# Nanobody variants against an Enterococcus haloacid dehalogenase

Target, haloacid dehalogenase from Enterococcus: MTQFKIAFFDIDGTLADNELPRDLGIIERIPSSAKEALRQLKQNGIEPVIASGRNYLMLQEFATELGVESLVASNGTQVLYKGKELACHPIPPSLLKETMLAFDQQQIHYIIETPDRFLATSEKVATEDAAAKYIEYVTDIKTLPADVIQLIVRLEDRRSIQIKNELLVAEKVAPVVMDVHLAHVSKATGVHEILKKLNIKPEEALAFGDEENDLAMFDAVGYPIAMGNACDALKEKAKFVTSKVGEDGIWQACQKLGLVK

Starting nanobody (VHH), numbered sequentially along its chain: QVQLQESGGGLVQPGGSLRLSCAASGFTFSDYSMYWVRQAPEKGLEWVSTIKDSGSKTYYKDSVKGRFTVSRDNAKNTLYLQMNSLKPEDAAQYYCARRKGKKVKGIKKLYRGQGTQVTVSS

Predicted starting complex, target first:
């Protein structure tokens, strides 16, 4: 009985226990039962996919340890399936240069993100988050990479910026941090893109989530499952609500559906 | 009116043991995961241990794993930390803590008590 072909997972509050301190690291916050569920899903022909705002560089180490080869990374701007890049959505060069010029004129500092690099010309972009250790500081960017997928903006006053060009959106990802990328790209469009390119019907796809930013991903699949720690809006859209992350919720759901053991 | 009151601190020699207790009131204790955190002079607040609301799962900072044991008695609204094989680097003010809300991520916003001092004399 191979009803499902693919399962999408957010990280924090879905795979990783949001009650545990972040200094444990992502892997240590993932219950052993969830790690085993991911392994058995893949063994049984159900491809596990991590859907995240995190860049591939940040995801690579722990995804490899989990045996997860498929990613909707960087808010959907890069999509990998079984280790192969299925899609990449770089900002067109002329639009990128226009945006960088506008930010420079406003003294808005930013990080240039590609699928595997973070570049900055100013230490004023320094952040306290996990991306900070991956930043390559350069004195000048004489030739822009062709594959810039996002600009990461830090604004100390916690305001949201308005992007004048409608082809871009600034998505707030932390109180003082925004990701700027193509407006039509999201985690949800990354999910749609995998399903479409692989001819996978929504009813053959699972998704697990916990926060309101997973609502669109839930609409993309035929079998959305809310974690026990999820917000009410997500629980209302789910086929059912499983246990909390820390109460083996991923395993409980997979077992209920006969997908493991 | 969340109230947390730590006790059981004191002076021990390296290799010694102490058992900390925390009396909780003003909330439904059995509904919350509980935390031990500590603060040494010249250092920030450091996470030590977590125990889930039922007591079924426990977690430890690597440096205390195998030496410290967290436990709880939900009938007595009490949290415990058994500390064995104490080292000089374990000396700190120890706090019993609860997250300020169930939707708070990690240990960013905590209710904590006044703490109890643990001193390890060389």
């Amino acid at each position: 009985m191979t009803q499902f072909k693919i399962a999408f997972f957010d990280i924090d509050g879905t795979l990783a226990d949001n009650e545990l301190p972040r200094d444990l690291g992502i892997i240590e916050r993932i219950p052993s039962s969830a790690k085993e569920a991911l392994r058995q899903l893949k063994q049984n022909g159900i491809e596990p996919v991590i859907a995240s705002g995190r860049n591939y560089l940040m995801l690579q180490e722990f995804a490899t340890e989990l045996g997860v080869e498929s990613l909707v990374a960087s808010n959907g701007t890069q999509v990998l399936y079984k280790g192969k890049e299925l899609a990449c959505h770089p900002i067109p060069p002329s639009l990128l240069k226009e945006t960088m010029l506008a930010f420079d004129q406003q003294q808005i500092h930013y990080i240039i993100e590609t699928p595997d690099r973070f570049l900055a010309t100013s230490e004023k972009v320094a952040t306290e988050d996990a991306a900070a250790k991956y930043i390559e500081y350069v004195t000048d960017i004489k030739t822009l990479p062709a594959d810039v997928i996002q600009l990461i903006v830090r604004l100390e006053d916690r305001r949201s910026i308005q992007i004048k060009n409608e082809l871009l959106v600034a998505e707030k990802v932390a109180p003082v941090v925004m990701d700027v990328h193509l407006a039509h790209v999201s985690k949800a469009t990354g999910v749609h893109e995998i399903l479409k390119k692989l001819n996978i019907k929504p009813e053959e796809a699972l998704a697990f989530g916990d926060e309101e930013n997973d609502l669109a991903m839930f609409d993309a699949v035929g079998y959305p499952i809310a974690m026990g720690n999820a917000c009410d809006a997500l629980k209302e859209k789910a086929k059912f609500v499983t246990s909390k992350v820390g109460e083996d919720g991923i395993w409980q759901a997979c077992q209920k559906l006969g997908l493991v053991k | 009116q969340v109230q947390l009151q730590e006790s059981g601190g004191g002076l021990v020699q390296p290799g010694g043991s102490l058992r900390l207790s925390c009396a909780a009131s003003g909330f439904t204790f059995s509904d919350y995961s509980m935390y031990w955190v500590r603060q040494a002079p010249e250092k920030g607040l450091e996470w030590v241990s977590t125990i889930k609301d039922s007591g079924s799962k426990t977690y430890y900072k690597d440096s205390v794993k195998g030496r410290f044991t967290v436990s709880r008695d939900n009938a007595k609204n009490t949290l415990y930390l058994q500390m064995n094989s104490l080292k000089p680097e374990d000396a700190a003010q120890y706090y019993c803590a609860r997250r300020k809300g169930k939707k708070v991520k990690g240990i960013k916003k905590l209710y904590r008590g006044q703490g109890t001092q643990v001193t390890v004399s060389s």

All structures and binding effects here come from computer predictions, not measurements.

## The CDR3 loop and the acidic patch at target D17 and E19

What does the binder mutation V104S do in CDR3?

Result: Computed binding stays about the same. V104 only grazes target N18, and serine makes no lasting contact, so there seems to be little to lose. The starting design remains the running best.

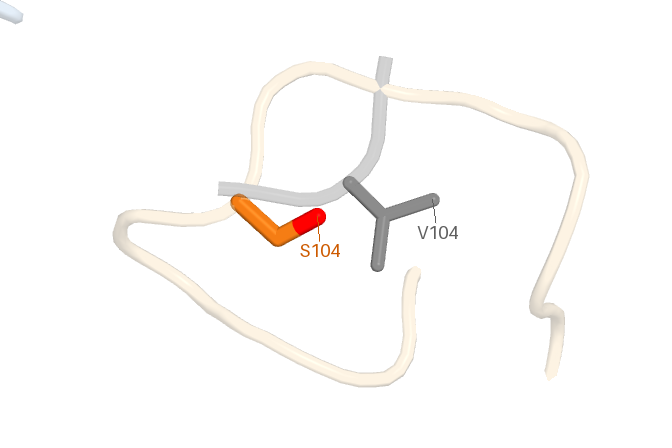
V104S, with the old side chain in gray and the new one in orange; target residues, blue in close-ups, are too distant to be drawn here. Each close-up shows one of several predicted models, with close polar atoms joined by dashes; a bond that most other predictions lack is treated as absent in the text.

How does K52H, in CDR2, affect binding?

Result: The variant is predicted to bind more weakly. Binder K52 forms salt bridges with target D17 and E19, whereas histidine gives no reliable model of the complex. Shorter and mostly uncharged at neutral pH, it is probably a poor partner for these carboxylates. K52 stays.

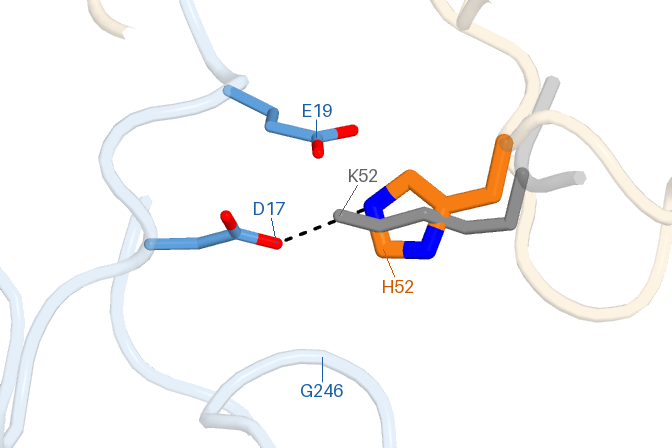
K52H beside target D17, E19 and G246.

What about an aromatic hydrocarbon at the same position, K52F?

Result: Predicted affinity falls, and the binder cannot be placed with confidence. Phenylalanine has no way to replace the salt bridges to target D17 and E19. Both substitutions point to a need for a long, positive side chain here, and lysine is kept.

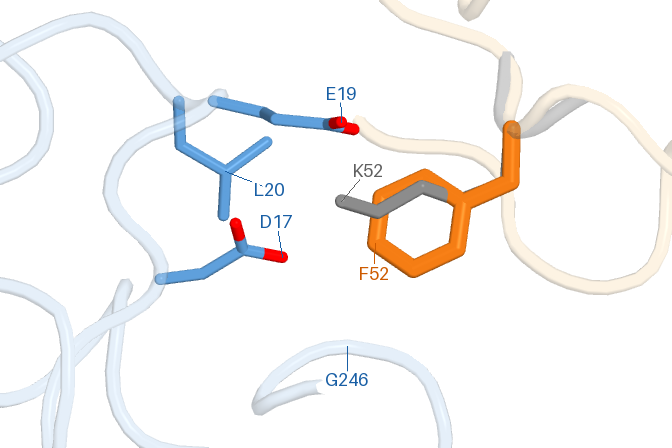
K52F laid onto the earlier design's pose, with target D17, E19, L20 and G246.

What happens with S33N/T50D, which changes CDR1 and CDR2 together?

Result: Computed binding goes down sharply. In the running best, S33 hydrogen-bonds to target E19 and binder T50 rests against target L20; the variant has no dependable pose. Aspartate may be unwelcome beside a leucine and an acidic patch, and asparagine may not fit where serine does. The two effects cannot be separated, and neither mutation is kept.

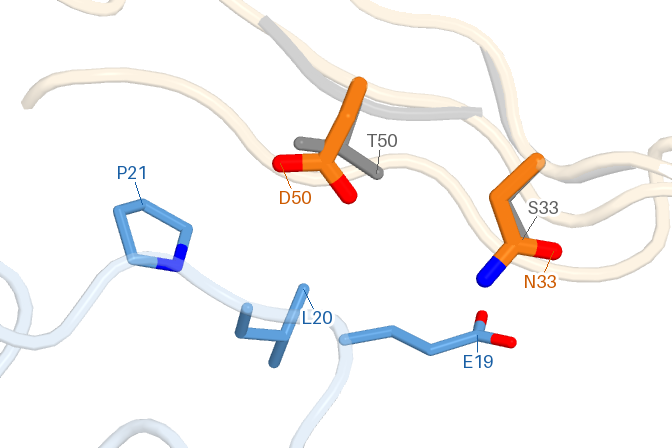
S33N/T50D laid onto the earlier design's pose, near target E19, L20 and P21.

## CDR3 near target R22, and CDR2 near target K244 to D248

What is the effect of K105H in CDR3?

Result: This mutation is predicted to be very harmful and is dropped. Binder K105 only brushes target N18, yet the histidine variant yields no trustworthy binding arrangement. So faint a contact does not explain so large a loss.

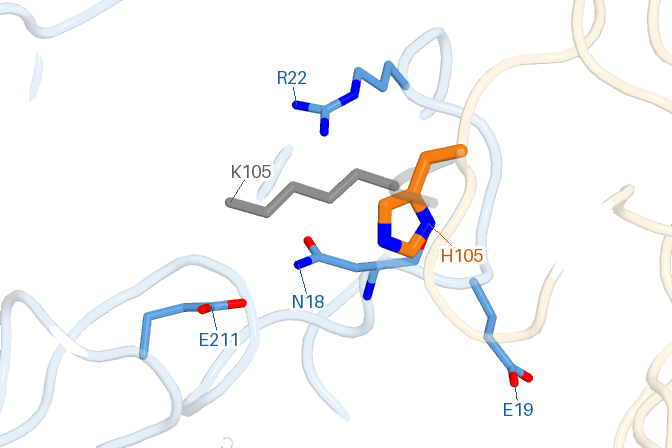
K105H with target N18, E19, R22 and E211.

How does the CDR3 pair K105Y/K109D fare?

Result: The variant is predicted to bind more tightly and becomes the running best. Where lysine skimmed target N18, binder Y105 lies against target R22, plausibly because an aromatic ring offers a broad surface to arginine. Binder position 109 has no stable target contact before or after. Elsewhere, the backbone of binder K102 gains a hydrogen bond to target N18, and binder K103 settles against target E211. The loop may sit better as a whole, but neither mutation can take the credit alone.

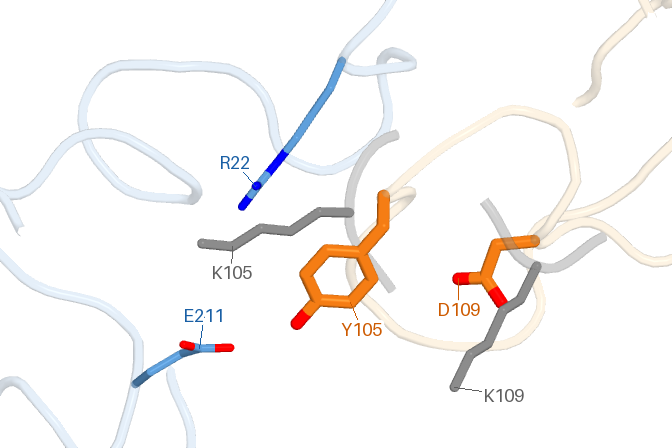
K105Y/K109D with target R22 and E211, the old binder laid onto the new pose.

What does a charge reversal in CDR2, D53R, do?

Result: Predicted affinity falls. Binder D53 sits near the similarly negative target E247, but arginine ends up near the positive target K244. The swap appears to trade one repulsion for another while adding bulk. The running best keeps D53.

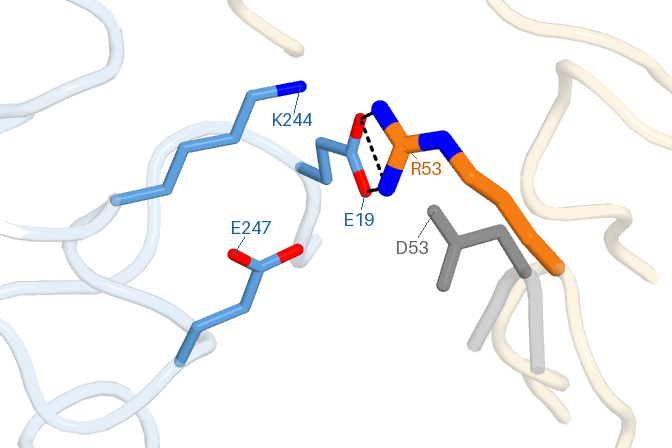
D53R among target E19, K244 and E247.

What follows from K57R/Y105W, which enlarges side chains in CDR2 and CDR3?

Result: Computed binding is essentially unchanged. Binder R57 does what lysine did, hydrogen-bonding to the backbone of target G246 and forming a salt bridge with target D248. Binder W105 still meets target R22 and also reaches A174 and P175. Binder D109 gains a salt bridge with target R158, while binder K102 loses its backbone hydrogen bond to target N18. The wider contact brings no net predicted benefit, so neither mutation is carried forward.

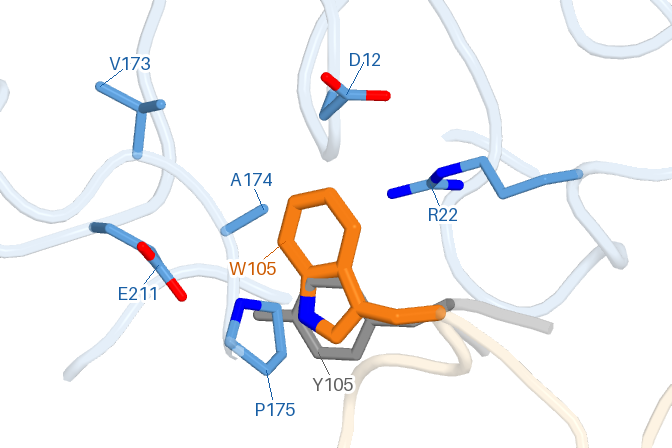
Y105W with target D12, R22, V173, A174, P175 and E211.

And what if that CDR3 position carries an acid, as in Y105D?

Result: The mutation is predicted to be harmless, though no improvement. Aspartate makes only glancing contact with target R22. Binder K103 comes near the like charge of that arginine and stops packing against target E211, and binder K102 loses its backbone hydrogen bond to target N18. The contacts do not explain why these losses are tolerated, but the ring evidently is not essential in this background. The running best retains Y105.

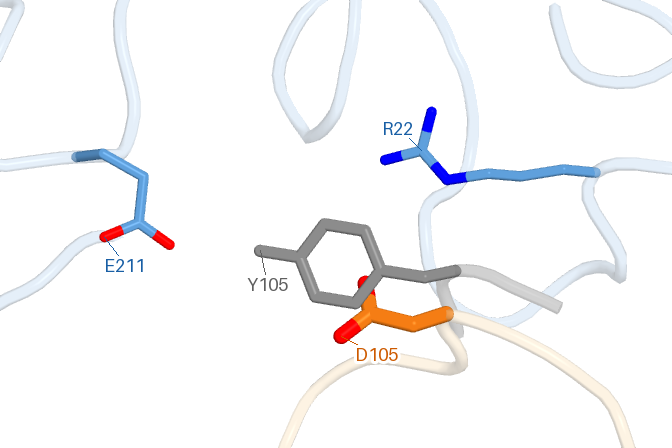
Y105D next to target R22 and E211.

## Around target N18 and E19

What happens when K103T shortens a CDR3 side chain and removes its charge?

Result: Predicted affinity rises, and K103T joins K105Y/K109D in the running best. Binder K103 forms salt bridges with target D210 and E211, hydrogen-bonds to the backbone of target D12, and lies against target N18 and E211. Threonine keeps only the packing against N18, while binder framework residue W47 gains contact with target D23. These contacts alone do not account for the improvement. One possibility is that stripping water from a flexible lysine and holding it still costs more than its salt bridges return.

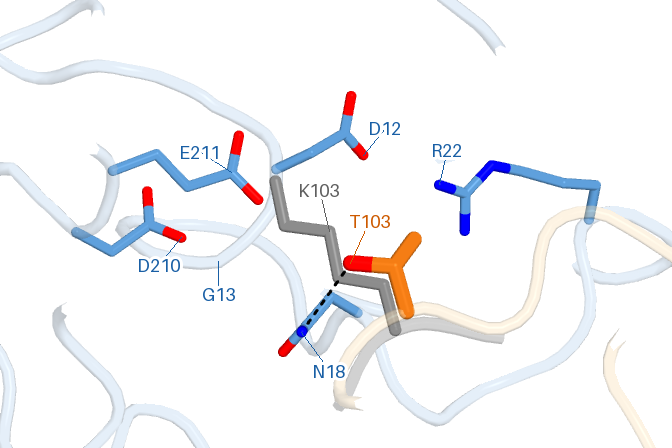
K103T with target D12, G13, N18, R22, D210 and E211.

How does Y35K, which puts a positive charge in CDR1, turn out?

Result: The variant is predicted to bind far more weakly, and no convincing pose emerges. Binder Y35 hydrogen-bonds to the backbone of target E19, an interaction that depends on distance and direction. The rigid ring probably positions its hydroxyl in a way that flexible lysine cannot imitate, even with a charge that complements the glutamate. Y35 stays.

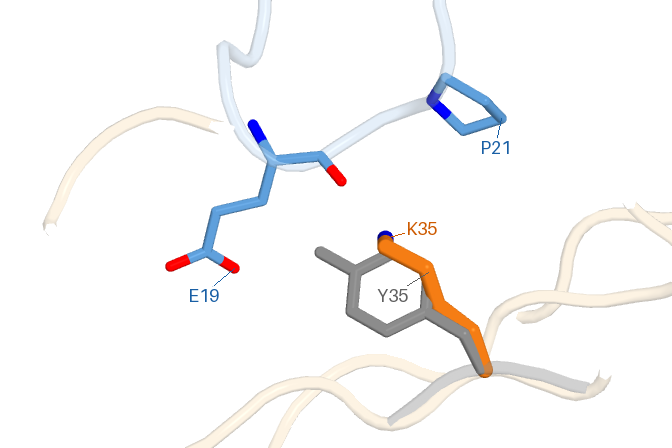
Y35K laid onto the earlier design's pose, with target E19 and P21.

## CDR2 between target L20 and the K244 to D248 loop

What does D53R do now that the binder carries K103T?

Result: Computed binding goes down, so the mutation is again left out. As before, a like-charge neighbor at target E247 is exchanged for one at target K244. Binder I107 gains contact with target P21, and binder W47 loses contact with target D23. The same outcome in two backgrounds suggests that arginine is a poor local fit.

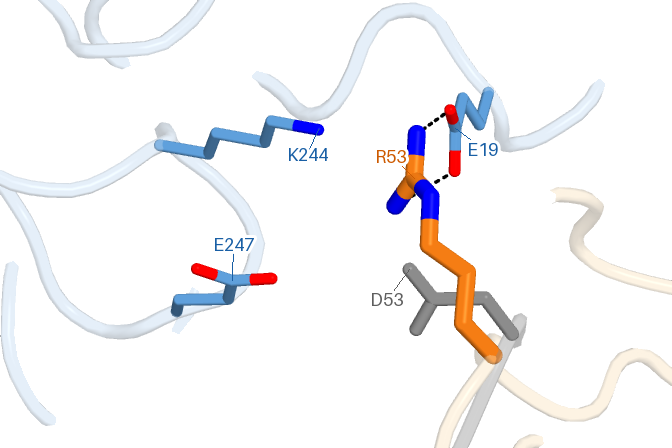
D53R in the binder carrying K103T, with target E19, K244 and E247.

What comes of Y59N, which replaces a CDR2 ring with a small amide?

Result: The mutation is predicted to be helpful and enters the running best. Binder Y59 touches target L20 and L24, while asparagine keeps only L20. Nearby, binder K52 now packs against target G246, binder S56 hydrogen-bonds to target E247, and binder K57 leans on that same glutamate. Lost are the hydrogen bond from binder K57 to the target G246 backbone and the contact of binder W47 with target D23. The smaller side chain may let CDR2 settle more favorably against the target loop.

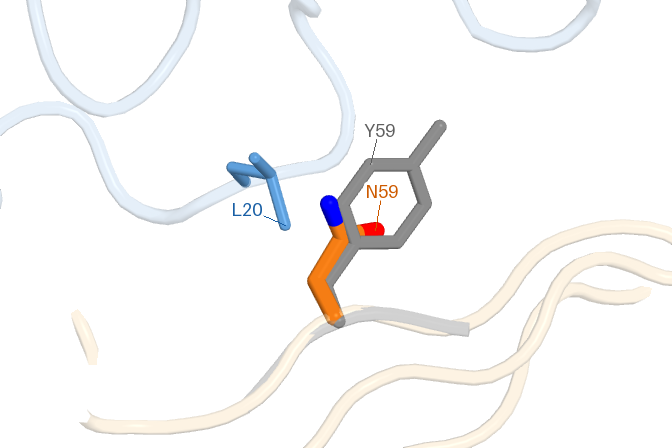
Y59N beside target L20, the old binder laid onto the new pose.

What is the effect of reversing two CDR2 charges at once, D53R/K57D?

Result: Predicted affinity falls steeply, and the running best stands. Binder D53 by now has a salt bridge with target K244, although it remains near target E247. Arginine inverts this, pairing with the glutamate and facing the lysine's like charge. Binder K57 packs against target E247 and pairs with target D248, whereas D57 sets a negative charge beside that aspartate.

Also lost are the salt bridge from binder K52 to target E19 and the hydrogen bonds from binder S56 and K102 to target E247 and N18, respectively. Since D53R alone was less damaging in earlier backgrounds, K57D probably adds to the harm, though it is not tested by itself.

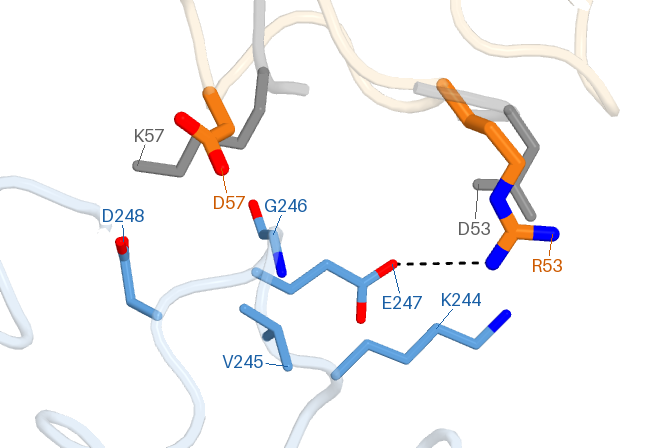
D53R/K57D with target K244, V245, G246, E247 and D248.

## The whole interface

The overall best design carries Y59N/K103T/K105Y/K109D. It is predicted to bind far more tightly than the start, with moderate confidence in the modelled interface.

Its sequence: QVQLQESGGGLVQPGGSLRLSCAASGFTFSDYSMYWVRQAPEKGLEWVSTIKDSGSKTNYKDSVKGRFTVSRDNAKNTLYLQMNSLKPEDAAQYYCARRKGKTVYGIKDLYRGQGTQVTVSS

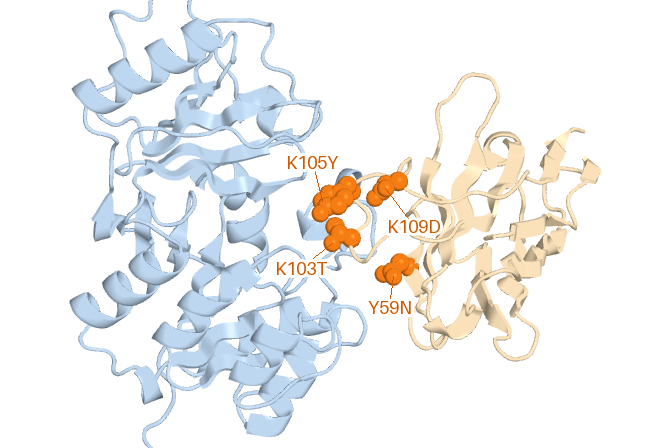
The whole final complex, with the target in pale blue, the binder in pale orange and the side chains that differ from the start as orange spheres.

The predictions favor a binder built around target E19. That means a long, positive side chain at binder position 52 to pair with target D17 and E19, and tyrosine at binder position 35 to reach the E19 backbone. Binder S33 and R99 add a hydrogen bond and a salt bridge to the same glutamate, while binder T50 and W47 cover target L20, P21 and L24. None of these four binder residues is varied alone.

Along the target loop from K244 to D248, the predictions favor aspartate over arginine at binder position 53, and a positive residue at 57 facing target D248. At binder position 59, the smaller asparagine is preferred to tyrosine.

In CDR3, they favor threonine over lysine at 103, along with the Y105/D109 pair. Binder K102 and V104 hold target N18 through backbone hydrogen bonds, and V104 also bonds to the backbone of target R22. Binder Y105 lies against target R22 and P175, although variants with tryptophan or aspartate there do about as well when D109 is present.

The changes to avoid in the binder, on these predictions, are histidine or phenylalanine at 52, lysine at 35, arginine at 53 with or without K57D, the S33N/T50D pair and, at least in the starting background, histidine at 105.